Scientist: An exposed phenylalanine sits on a helix in the middle of this site, on a BlaI/MecI/CopY family transcriptional regulator from Thalassobacter. The binder is an antibody Fv.

The target: MPTAAKLRALLKAMEEDLGFTDWPEHSKDIYYALQLLSEDGQHASLAELKKHKLTAEIAYPTLFRGLQKLIEEGKIRRVGTARSGLYEVVGDSSSD

The starting design: VH: QVQLVQSGAEVKKPGASVKVSCKASGYTFEDFAISWVRQAPGQGLEWMGVILADDEPYYAQKLQGRVTMTTDTSTSTAYMELRSLRSDDTAVYYCARLWLWNFEVWGQGTTVTVSS VL: DIQMTQSPSSLSASVGDRVTITCRASEDISKYLSWYQQKPGKAPKLLIYAASNLQTGVPSRFSGSGSGTDFTLTISSLQPEDFATYYCQQYDDDPTFGQGTKLEIK

The predicted pose of the binder on its target:
Amino acid sequence: MPTAAKLRALLKAMEEDLGFTDWPEHSKDIYYALQLLSEDGQHASLAELKKHKLTAEIAYPTLFRGLQKLIEEGKIRRVGTARSGLYEVVGDSSSD
Amino acid sequence: QVQLVQSGAEVKKPGASVKVSCKASGYTFEDFAISWVRQAPGQGLEWMGVILADDEPYYAQKLQGRVTMTTDTSTSTAYMELRSLRSDDTAVYYCARLWLWNFEVWGQGTTVTVSS
Amino acid sequence: DIQMTQSPSSLSASVGDRVTITCRASEDISKYLSWYQQKPGKAPKLLIYAASNLQTGVPSRFSGSGSGTDFTLTISSLQPEDFATYYCQQYDDDPTFGQGTKLEIK
């Protein structure tokens, strides 16, 4: 059952298609965690991200740097304004 | 409307402890990390650590072992306790609400004076 | 720790002047840099984040630039309320601040 090896190869190919070539591993894990947390159309909080198995071991400097890179690259965005502490993943239907 | 209000000034002797409170209002307390930053008289800013609600706090290495950061989610209040005070701990202590590592909203500051 | 060095330490200028303050990081911090303004007796106020993004409510005469190790805060036309101390702060790792630049009235 070489399932893990095949899944890792598939993931690498998908990451190239997503434009993640040469991205830090933690930044990619943050993106994937946010996708999983957002599956039901919900917005993800920093607290949920800190508890998620993909991202729970990421130290605050690396976590915040990864979130900032994802925002700058248009992969995620902050929801709302000064009162909101939530993130949303930029979907395929968005041209923003 | 987003506001952080800190406890009042403190005067302490070397070896004592101080606990500063920071009450948040106008936002969902659990959504944002609170960081503590201090400023000695006539000096720049020094980061002390960060806490997210009931998560494990993350402290500046210089202060590890002397500082404890906690929160009370039911009152939307963050706390910072500094133990074994020394004269060079004399400073204004700020809490700040983070967006990422950007210190977006600051408390008014709490002056802590440590003198013999 | 990543050390942040500001230049100059102090600066005298007149209302209407263009003012430039620099900040150098001890290692490459990409664009993970913020600028703060602090007036005597007051808490700092965030001006610029991610090197060049203006915080909401900050006047457009403030701008930031740079990446890597060298960063600049510019005030295009100095106003009376701009006399303050300015700090840079990196967040590529545990946050550290520059020592400050005091901007005084000439």
């Amino acid at each position: 059952m070489p399932t893990a090896a095949k899944l890792r190869a598939l993931l690498k190919a998908m990451e190239e298609d997503l434009g993640f070539t040469d991205w830090p591993e933690h930044s990619k894990d943050i993106y994937y965690a946010l996708q999983l947390l957002s599956e039901d159309g919900q917005h993800a909080s920093l607290a949920e991200l800190k508890k998620h198995k993909l991202t729970a071991e990421i130290a605050y400097p690396t976590l915040f740097r990864g979130l900032q890179k994802l925002i700058e690259e248009g992969k995620i965005r902050r929801v709302g304004t000064a009162r909101s502490g939530l993130y949303e993943v930029v979907g395929d239907s968005s041209s923003d | 409307q987003v506001q952080l209000v800190q406890s009042g000034a403190e005067v302490k002797k070397p070896g004592a402890s101080v606990k500063v409170s920071c009450k948040a209002s106008g936002y969902t307390f659990e959504d944002f990390a609170i960081s503590w930053v201090r400023q000695a008289p006539g000096q720049g800013l020094e980061w002390m650590g960060v806490i997210l609600a009931d998560d494990e706090p993350y402290y500046a290495q210089k202060l590890q072992g002397r500082v404890t950061m906690t929160t009370d989610t039911s009152t939307s209040t963050a706390y910072m306790e500094l133990r074994s005070l020394r004269s060079d701990d004399t400073a204004v202590y700020y809490c700040a609400r983070l967006w990422l590592w950007n210190f977006e909203v600051w408390g008014q500051g709490t002056t802590v004076t440590v003198s013999s | 720790d990543i050390q942040m060095t500001q230049s100059p330490s102090s600066l005298s200028a007149s209302v209407g002047d263009r003012v430039t303050i620099t900040c150098r990081a001890s290692e490459d911090i990409s664009k993970y840099l913020s600028w703060y303004q602090q007036k005597p007796g007051k808490a700092p106020k965030l001006l610029i984040y991610a090197a060049s993004n203006l915080q909401t409510g900050v006047p457009s005469r403030f701008s930031g630039s740079g990446s890597g190790t060298d960063f600049t805060l510019t005030i295009s036309s100095l106003q009376p309320e701009d006399f303050a101390t300015y700090y840079c702060q990196q967040y590529d790792d545990d946050p550290t601040f520059g020592q400050g630049t005091k901007l005084e009235i000439k």

Colleague: That is Phe64, with Tyr60 and Pro61 nearby and Arg65, Arg78 and Arg83 around the site. All structures and outcomes here are computed, with no binding measured. Numbering is sequential along each chain; binder residues carry VH or VL, and the rest are the target's.

Scientist: VH Phe32 rests on Ser84 and Gly85, VH Trp101 covers Tyr60, Pro61 and Phe64, and VL Asp94 grazes Pro61. Does VH Phe32→Gln/VH Trp101→Leu/VL Asp94→Leu leave binding intact?

Colleague: No, predicted binding is badly impaired, and no reliable pose emerges. Losing two interface rings may be responsible, but the three mutations can't be separated.

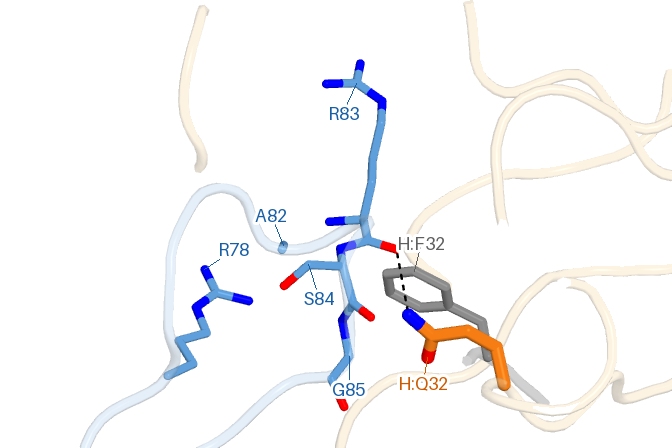
VH Phe32→Gln near Arg78 and Ala82 to Gly85, with the old side chain gray, the new one orange and target residues blue. The close-ups each come from a single predicted structure, whose polar contacts are dashed; the description keeps to bonds found in a majority of the models.

Scientist: VH Trp99 lies against Arg78, Gly85 and Tyr87. Is the VH Phe32→Tyr/VH Trp99→Phe mutant stronger or weaker?

Colleague: Neither; it is predicted about equal, so we keep the start. VH Tyr32 adds hydrogen bonds to Arg78 and the backbone of Ala82 and Ser84, while VH Phe99 trades Gly85 for Ile71. Keeping both positions aromatic may preserve the fit.

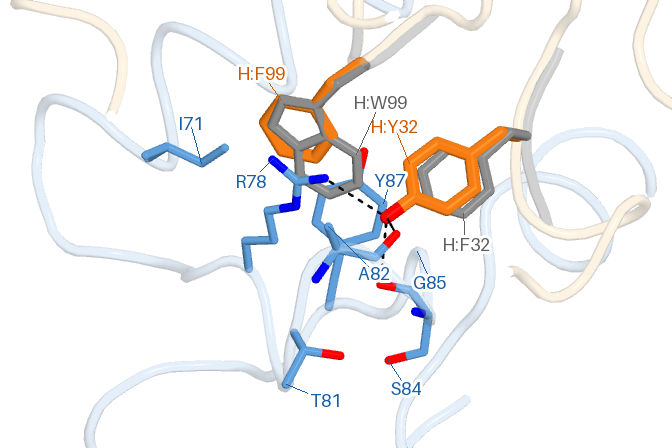
VH Phe32→Tyr/VH Trp99→Phe among Ile71, Arg78, Ala82, Ser84, Gly85 and Tyr87.

Scientist: VH Leu52 nestles against Leu46, Ala47 and Lys50. What happens with VH Phe32→Tyr/VH Leu52→Met?

Colleague: Binding probably deteriorates sharply; the model finds no convincing placement. Since VH Tyr32 was tolerated in the previous pairing, I suspect the longer, unbranched methionine.

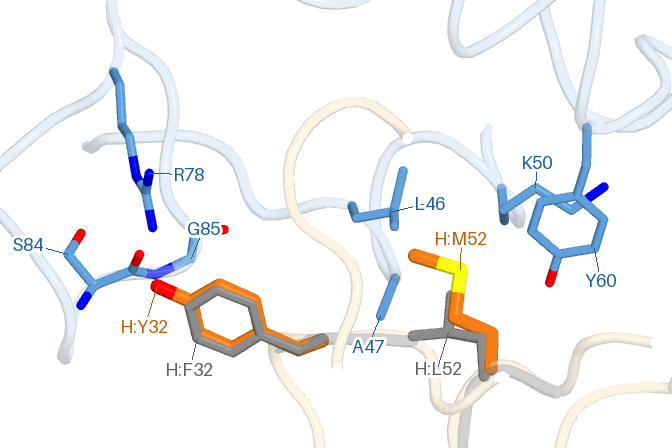
VH Phe32→Tyr/VH Leu52→Met laid onto the earlier design's pose, near Leu46, Lys50, Tyr60, Arg78 and Ser84.

Scientist: Is VL Asp94→Ser, at that glancing contact with Pro61, an upgrade?

Colleague: Yes, a predicted upgrade, and it becomes the working design. Serine still only brushes Pro61, though VL Tyr91 now meets Gln68. Shedding an unpaired charge might help, but the contacts offer little explanation.

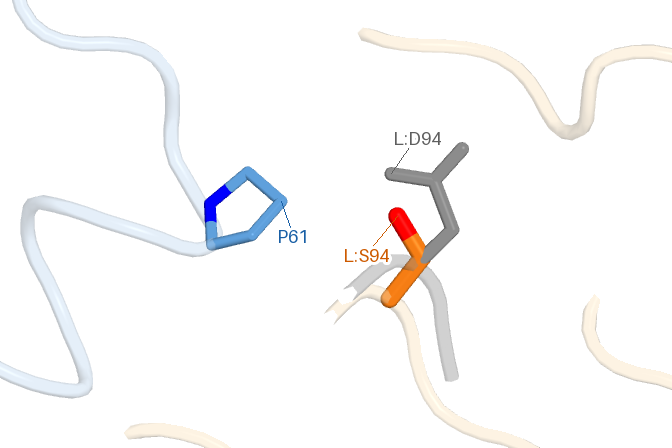
VL Asp94→Ser beside Pro61.

Scientist: Back at the Leu46, Ala47 and Lys50 patch, does VH Leu52→Tyr make the binder stick better?

Colleague: No, predicted binding is much worse, with no trustworthy pose. This mutation stands alone, and with the methionine result it suggests a space that suits leucine's compact, branched shape.

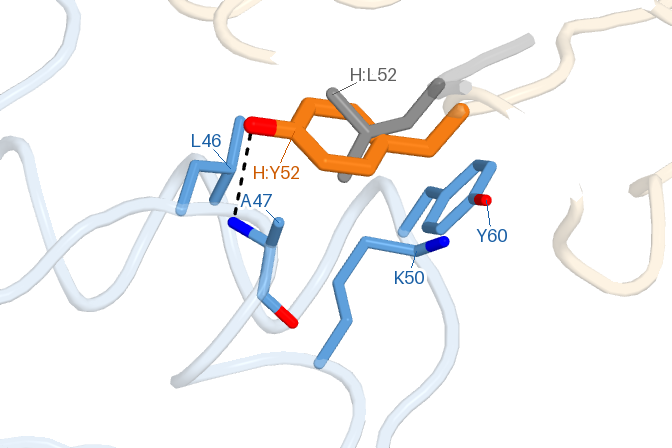
VH Leu52→Tyr beside Leu46, Ala47, Lys50 and Tyr60.

Scientist: VH Asp31 contacts Gly85, and VH Leu100 sits against Phe64, Leu67 and Gln68. Does binding survive VH Asp31→Gly/VH Leu100→Phe?

Colleague: It is predicted to suffer greatly. The ring also reaches Ile71 and Tyr87, but the glycine hardly touches the target, and VH Gly26 loses its backbone hydrogen bond to Arg83. Either crowding from the ring or a looser CDR-H1 could be the cause.

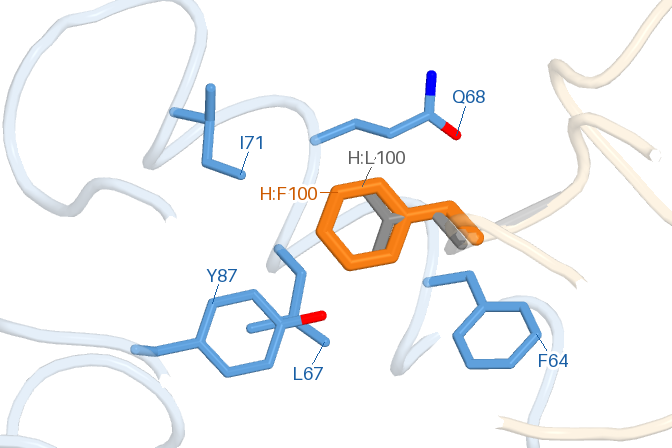
VH Leu100→Phe among Phe64, Leu67, Gln68, Ile71 and Tyr87.

Scientist: VL Gln55 has no lasting contact, while VL Asp92 holds Arg65 by a salt bridge and a backbone hydrogen bond. Stronger or weaker with VL Gln55→Glu/VL Asp92→Tyr?

Colleague: Stronger in the prediction, so both carry forward. VL Tyr92 keeps the backbone bond and lies against Arg65. VL Glu55 and VH Glu104 form salt bridges with Arg83, although hydrogen bonds to Ala82 and Arg83 go. Either the new charge pairing or the ring against arginine could account for the gain.

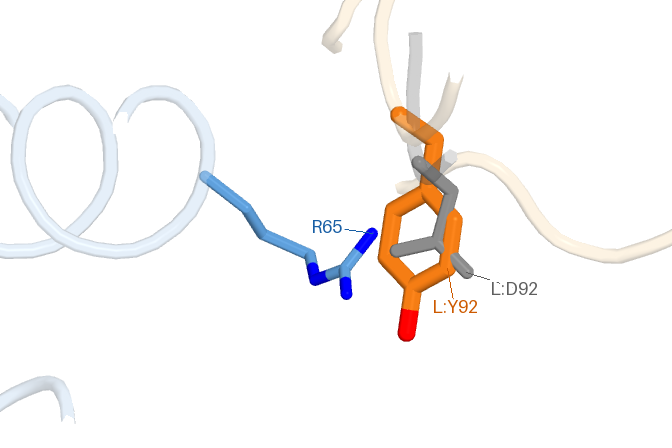
VL Asp92→Tyr beside Arg65.

Scientist: VH Leu98 skims Phe64, VH Trp101 spans Tyr60, Pro61 and Phe64, and VL Tyr91 leans on Gln68. What does VH Leu98→Asp/VH Trp101→Phe/VL Tyr91→Asn do?

Colleague: Binding probably improves, and all three join the working design. VH Asp98 stays peripheral, VH Phe101 keeps Pro61 and Phe64, and VL Asn91 makes a backbone hydrogen bond with Gln68. VH Leu52 now reaches Tyr60, and VH Tyr58 reaches Ala59. Smaller side chains may let the loops settle closer, though the credit can't be divided.

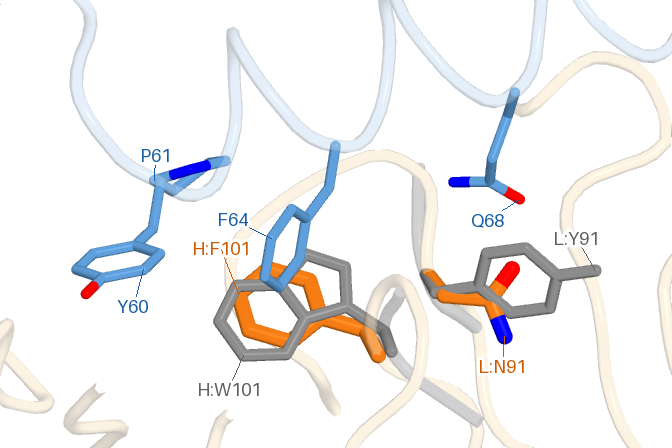
VH Trp101→Phe/VL Tyr91→Asn near Tyr60, Pro61, Phe64 and Gln68.

Scientist: VH Glu56 just reaches Tyr60, and VL Asp93 grazes Pro61 and Arg65. Is VH Glu56→Pro/VL Asp93→Asn an upgrade?

Colleague: More of a predicted sidegrade, and it isn't kept. Both replacements remain marginal, which probably explains the tolerance. VH Asp55 gains packing with Lys50, while VH Leu52 loses a backbone hydrogen bond with Tyr60.

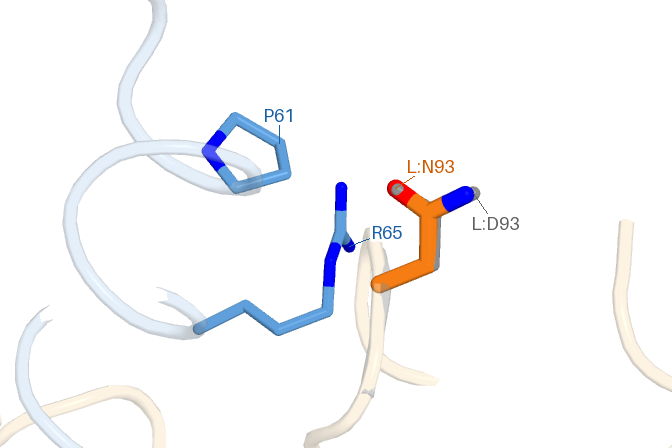
VL Asp93→Asn near Pro61 and Arg65.

Scientist: VH Phe101 covers Pro61 and Phe64, and framework residue VL Tyr49 both rests on and hydrogen-bonds to Arg83. Does VH Phe101→His/VL Tyr49→Phe tighten binding?

Colleague: No, the model has it weakening. Histidine retains only Phe64, VL Phe49 lets go of Arg83, and two hydrogen bonds with Tyr60 disappear. A more polar ring on a hydrophobic patch and a missing hydroxyl are both plausible costs.

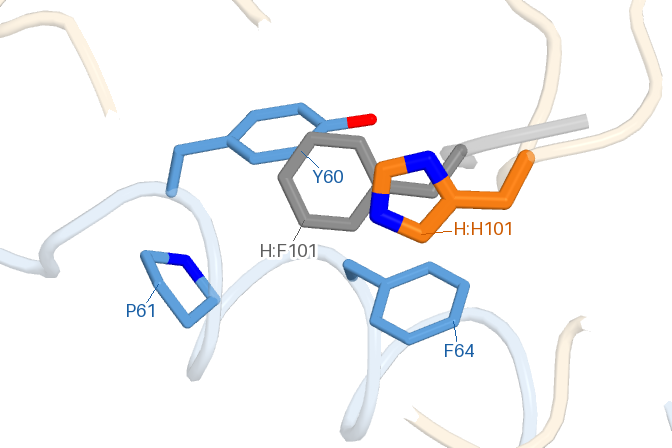
VH Phe101→His beside Tyr60, Pro61 and Phe64.

Scientist: VH Leu52 now touches Leu46, Ala47, Lys50 and Tyr60, VH Asp98 skims Phe64, and VH Glu104 pairs with Arg78. Does VH Leu52→Trp/VH Asp98→Val/VH Glu104→Asp leave binding intact?

Colleague: No, the predicted loss is large. Tryptophan and valine both pack against Phe64, and VH Asp104 pairs with Arg83 instead, but VH Asp55 loses its bonds to Lys50 and Tyr60. Bulk at VH 52 may displace that neighbor, although it isn't isolated here.

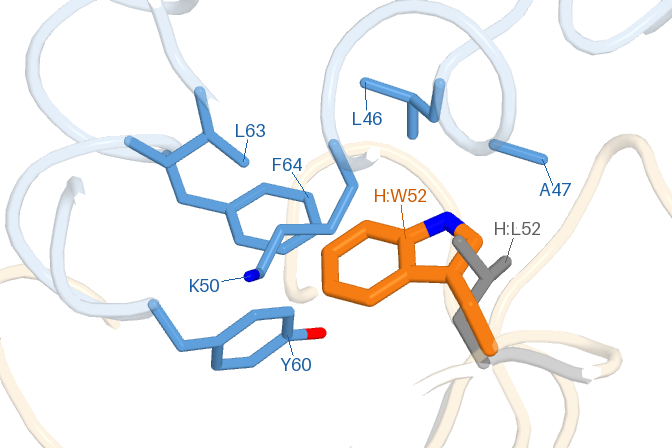
VH Leu52→Trp among Leu46, Ala47, Lys50, Tyr60 and Phe64.

Scientist: VH Asp55 has that salt bridge to Lys50 and hydrogen bond to Tyr60, and VH Phe101 has Pro61 and Phe64. Is VH Asp55→Trp/VH Phe101→Trp stronger or weaker?

Colleague: Weaker, as modelled. VH Trp101 regains Tyr60, but VH Trp55 merely lies against Lys50 and Lys51. Losing both polar bonds is a likely cost, though the larger ring at VH 101 may contribute.

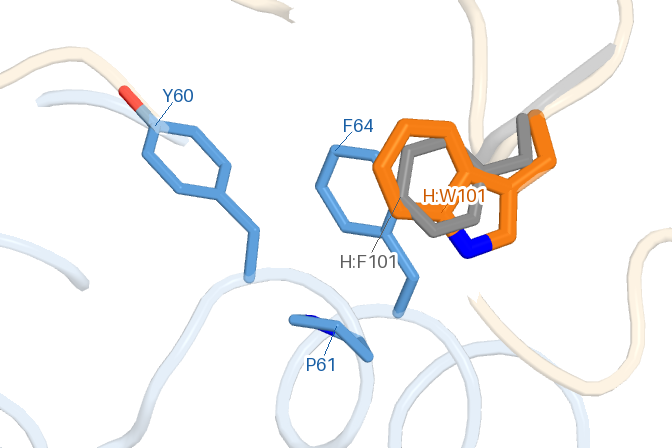
VH Phe101→Trp beside Tyr60, Pro61 and Phe64.

Scientist: VH Asp98 is barely on Phe64, while VL Asn91 and VL Tyr92 make backbone hydrogen bonds with Gln68 and Arg65. What happens with VH Asp98→Thr/VL Asn91→Gln/VL Tyr92→Asp?

Colleague: Binding probably deteriorates. Threonine stays peripheral, glutamine only brushes Gln68, and VL Asp92 restores the Arg65 salt bridge. Both backbone bonds vanish, so charge pairing apparently can't make up for a poorer CDR-L3 fit.

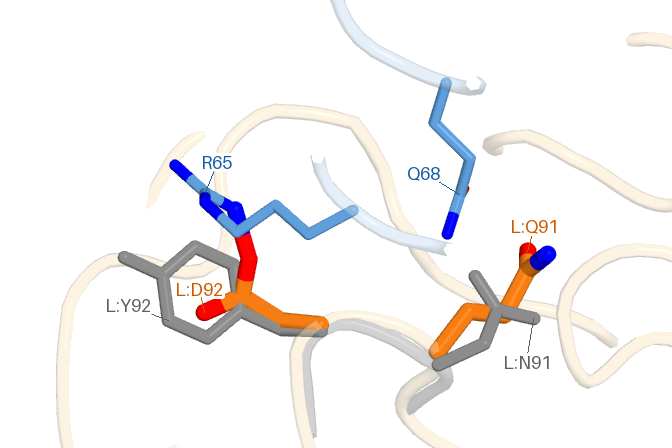
VL Asn91→Gln/VL Tyr92→Asp near Arg65 and Gln68.

Scientist: VH Tyr58 lies across Ala59, Tyr60 and Pro61. Is VH Tyr58→Phe an upgrade?

Colleague: No, a sidegrade by prediction, so tyrosine stays. Phenylalanine makes the same contacts, suggesting that the hydroxyl adds little.

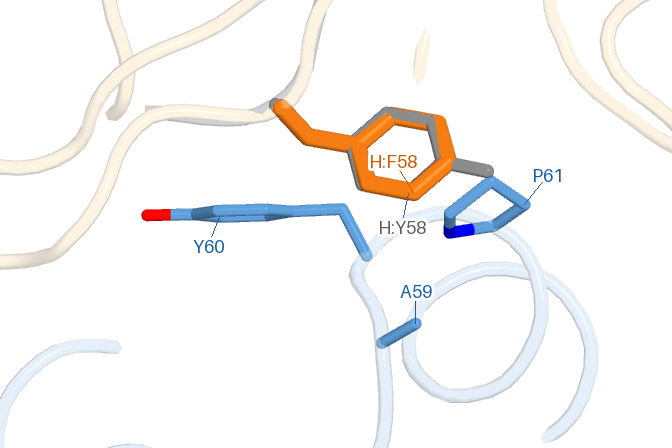
VH Tyr58→Phe against Ala59, Tyr60 and Pro61.

Scientist: Does VH Phe101→Leu alone, over Pro61 and Phe64, make the binder stick better?

Colleague: No, computed binding is far worse. Leucine touches both residues, but VL Asn91 loses its bond with Gln68. I infer that a flat aromatic face fits the proline and phenyl rings in a way that hydrophobicity alone can't match.

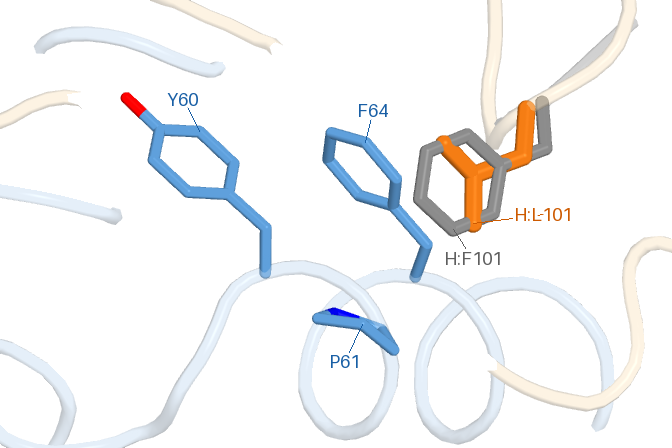
VH Phe101→Leu beside Tyr60, Pro61 and Phe64.

Scientist: VH Glu30 grazes Ala47, and VH Asp31 now only brushes Ser45, Leu46, Gly85 and Leu86. Is binding intact after VH Glu30→Arg/VH Asp31→Lys?

Colleague: No, it is predicted to be impaired. Both side chains remain at the fringe, and VL Tyr49 stops packing on Arg83. Reversing two charges near a basic surface may be unfavorable, though no direct repulsion appears.

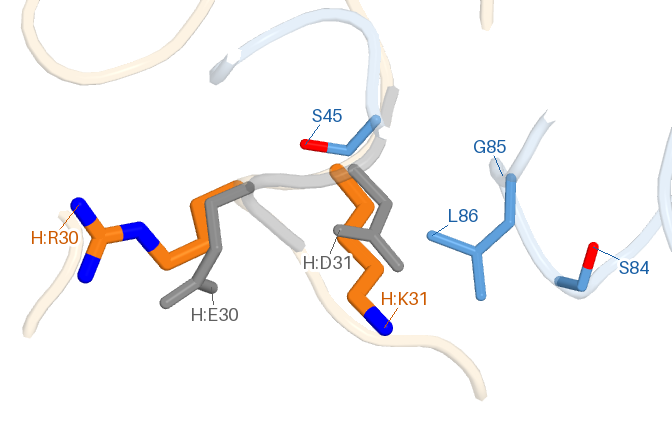
VH Glu30→Arg/VH Asp31→Lys near Ser45, Ser84, Gly85 and Leu86.

Scientist: VH Phe32 rests on Ser84 and Gly85, VH Asp55 holds Lys50 and Tyr60, and VH Phe101 covers Pro61 and Phe64. Stronger or weaker with VH Phe32→Asn/VH Asp55→Asn/VH Phe101→Val?

Colleague: Much weaker in the model. VH Asn32 hydrogen-bonds to the Gly85 backbone, but VH Asn55 loses both polar bonds and valine reaches only Phe64. Given the leucine result, removing the VH 101 ring could explain much of this.

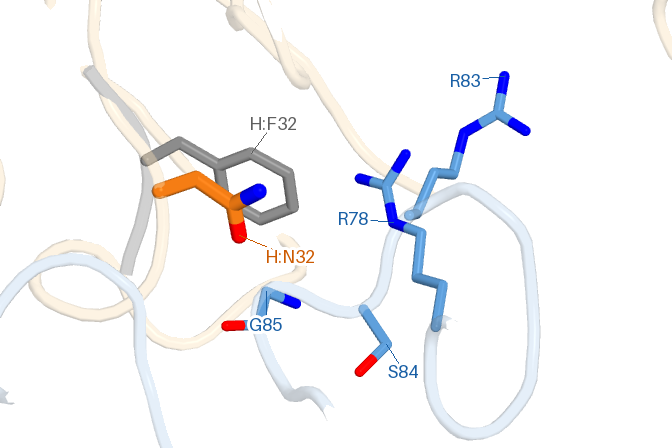
VH Phe32→Asn near Arg78, Arg83, Ser84 and Gly85.

Scientist: VH Tyr58 spans Ala59 to Pro61, VH Leu100 meets Phe64, Leu67 and Gln68, and VL Asn91 bonds with Gln68. What comes of VH Tyr58→Val/VH Leu100→Phe/VL Asn91→Ser?

Colleague: Binding probably declines. VH Phe100 adds Tyr87, but valine keeps only Tyr60, serine has no stable contact, and the VH Asp55 salt bridge breaks. Those losses seem to outweigh any extra packing.

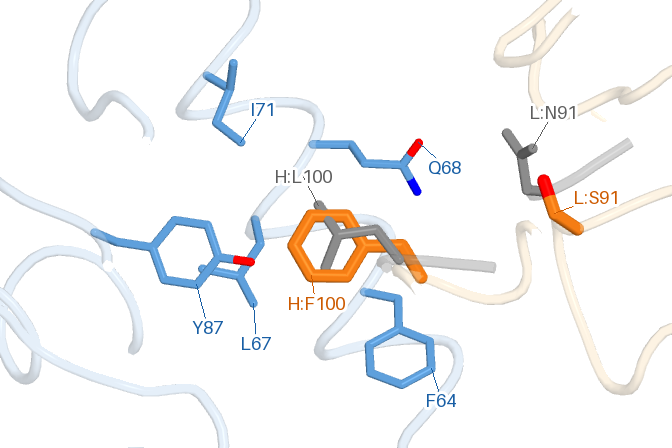
VH Leu100→Phe/VL Asn91→Ser among Phe64, Leu67, Gln68, Ile71 and Tyr87.

Scientist: Which design comes out best overall?

Colleague: The one carrying VH Leu98→Asp/VH Trp101→Phe and VL Gln55→Glu/VL Tyr91→Asn/VL Asp92→Tyr/VL Asp94→Ser. It is predicted to bind far better than the start, with a confidently modelled interface.

Its sequence: VH: QVQLVQSGAEVKKPGASVKVSCKASGYTFEDFAISWVRQAPGQGLEWMGVILADDEPYYAQKLQGRVTMTTDTSTSTAYMELRSLRSDDTAVYYCARDWLFNFEVWGQGTTVTVSS VL: DIQMTQSPSSLSASVGDRVTITCRASEDISKYLSWYQQKPGKAPKLLIYAASNLETGVPSRFSGSGSGTDFTLTISSLQPEDFATYYCQQNYDSPTFGQGTKLEIK

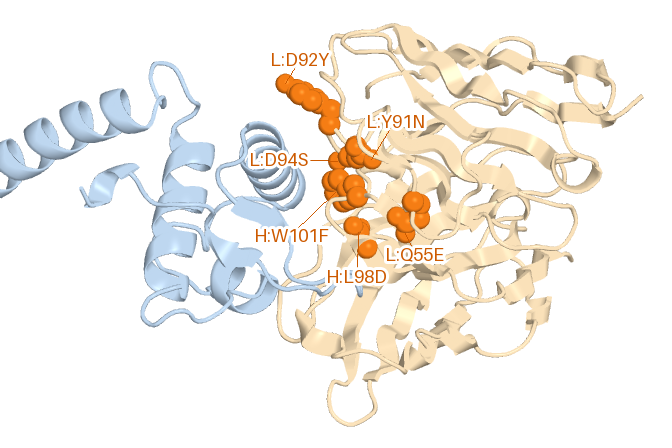
The whole final complex, with the target pale blue, the binder pale orange and side chains that differ from the start as orange spheres.

Scientist: So what does this target want from a binder?

Colleague: The predictions favor an aromatic ring at VH 101 over Pro61 and Phe64, with leucines at VH 100 and VH 52. They also favor aromatics at VH 58 along Tyr60, at VH 32 on Ser84 and Gly85, and at VH 99 against Arg78.

Around that core, the best design pairs VH Asp55 with Lys50 and Tyr60, VH Glu104 with Arg78, VL Tyr49 with Arg83, VL Asn91 with Gln68 and VL Tyr92 with Arg65, though none of these is tested alone. Serine is preferred to aspartate at VL 94.

The predictions argue against larger residues at VH 52, aliphatic ones at VH 101 and basic ones at VH 30 and 31 together. Phenylalanine at VH 100 appears only in mutants that fare worse, despite touching more of the target, so extra contact is no substitute for fit.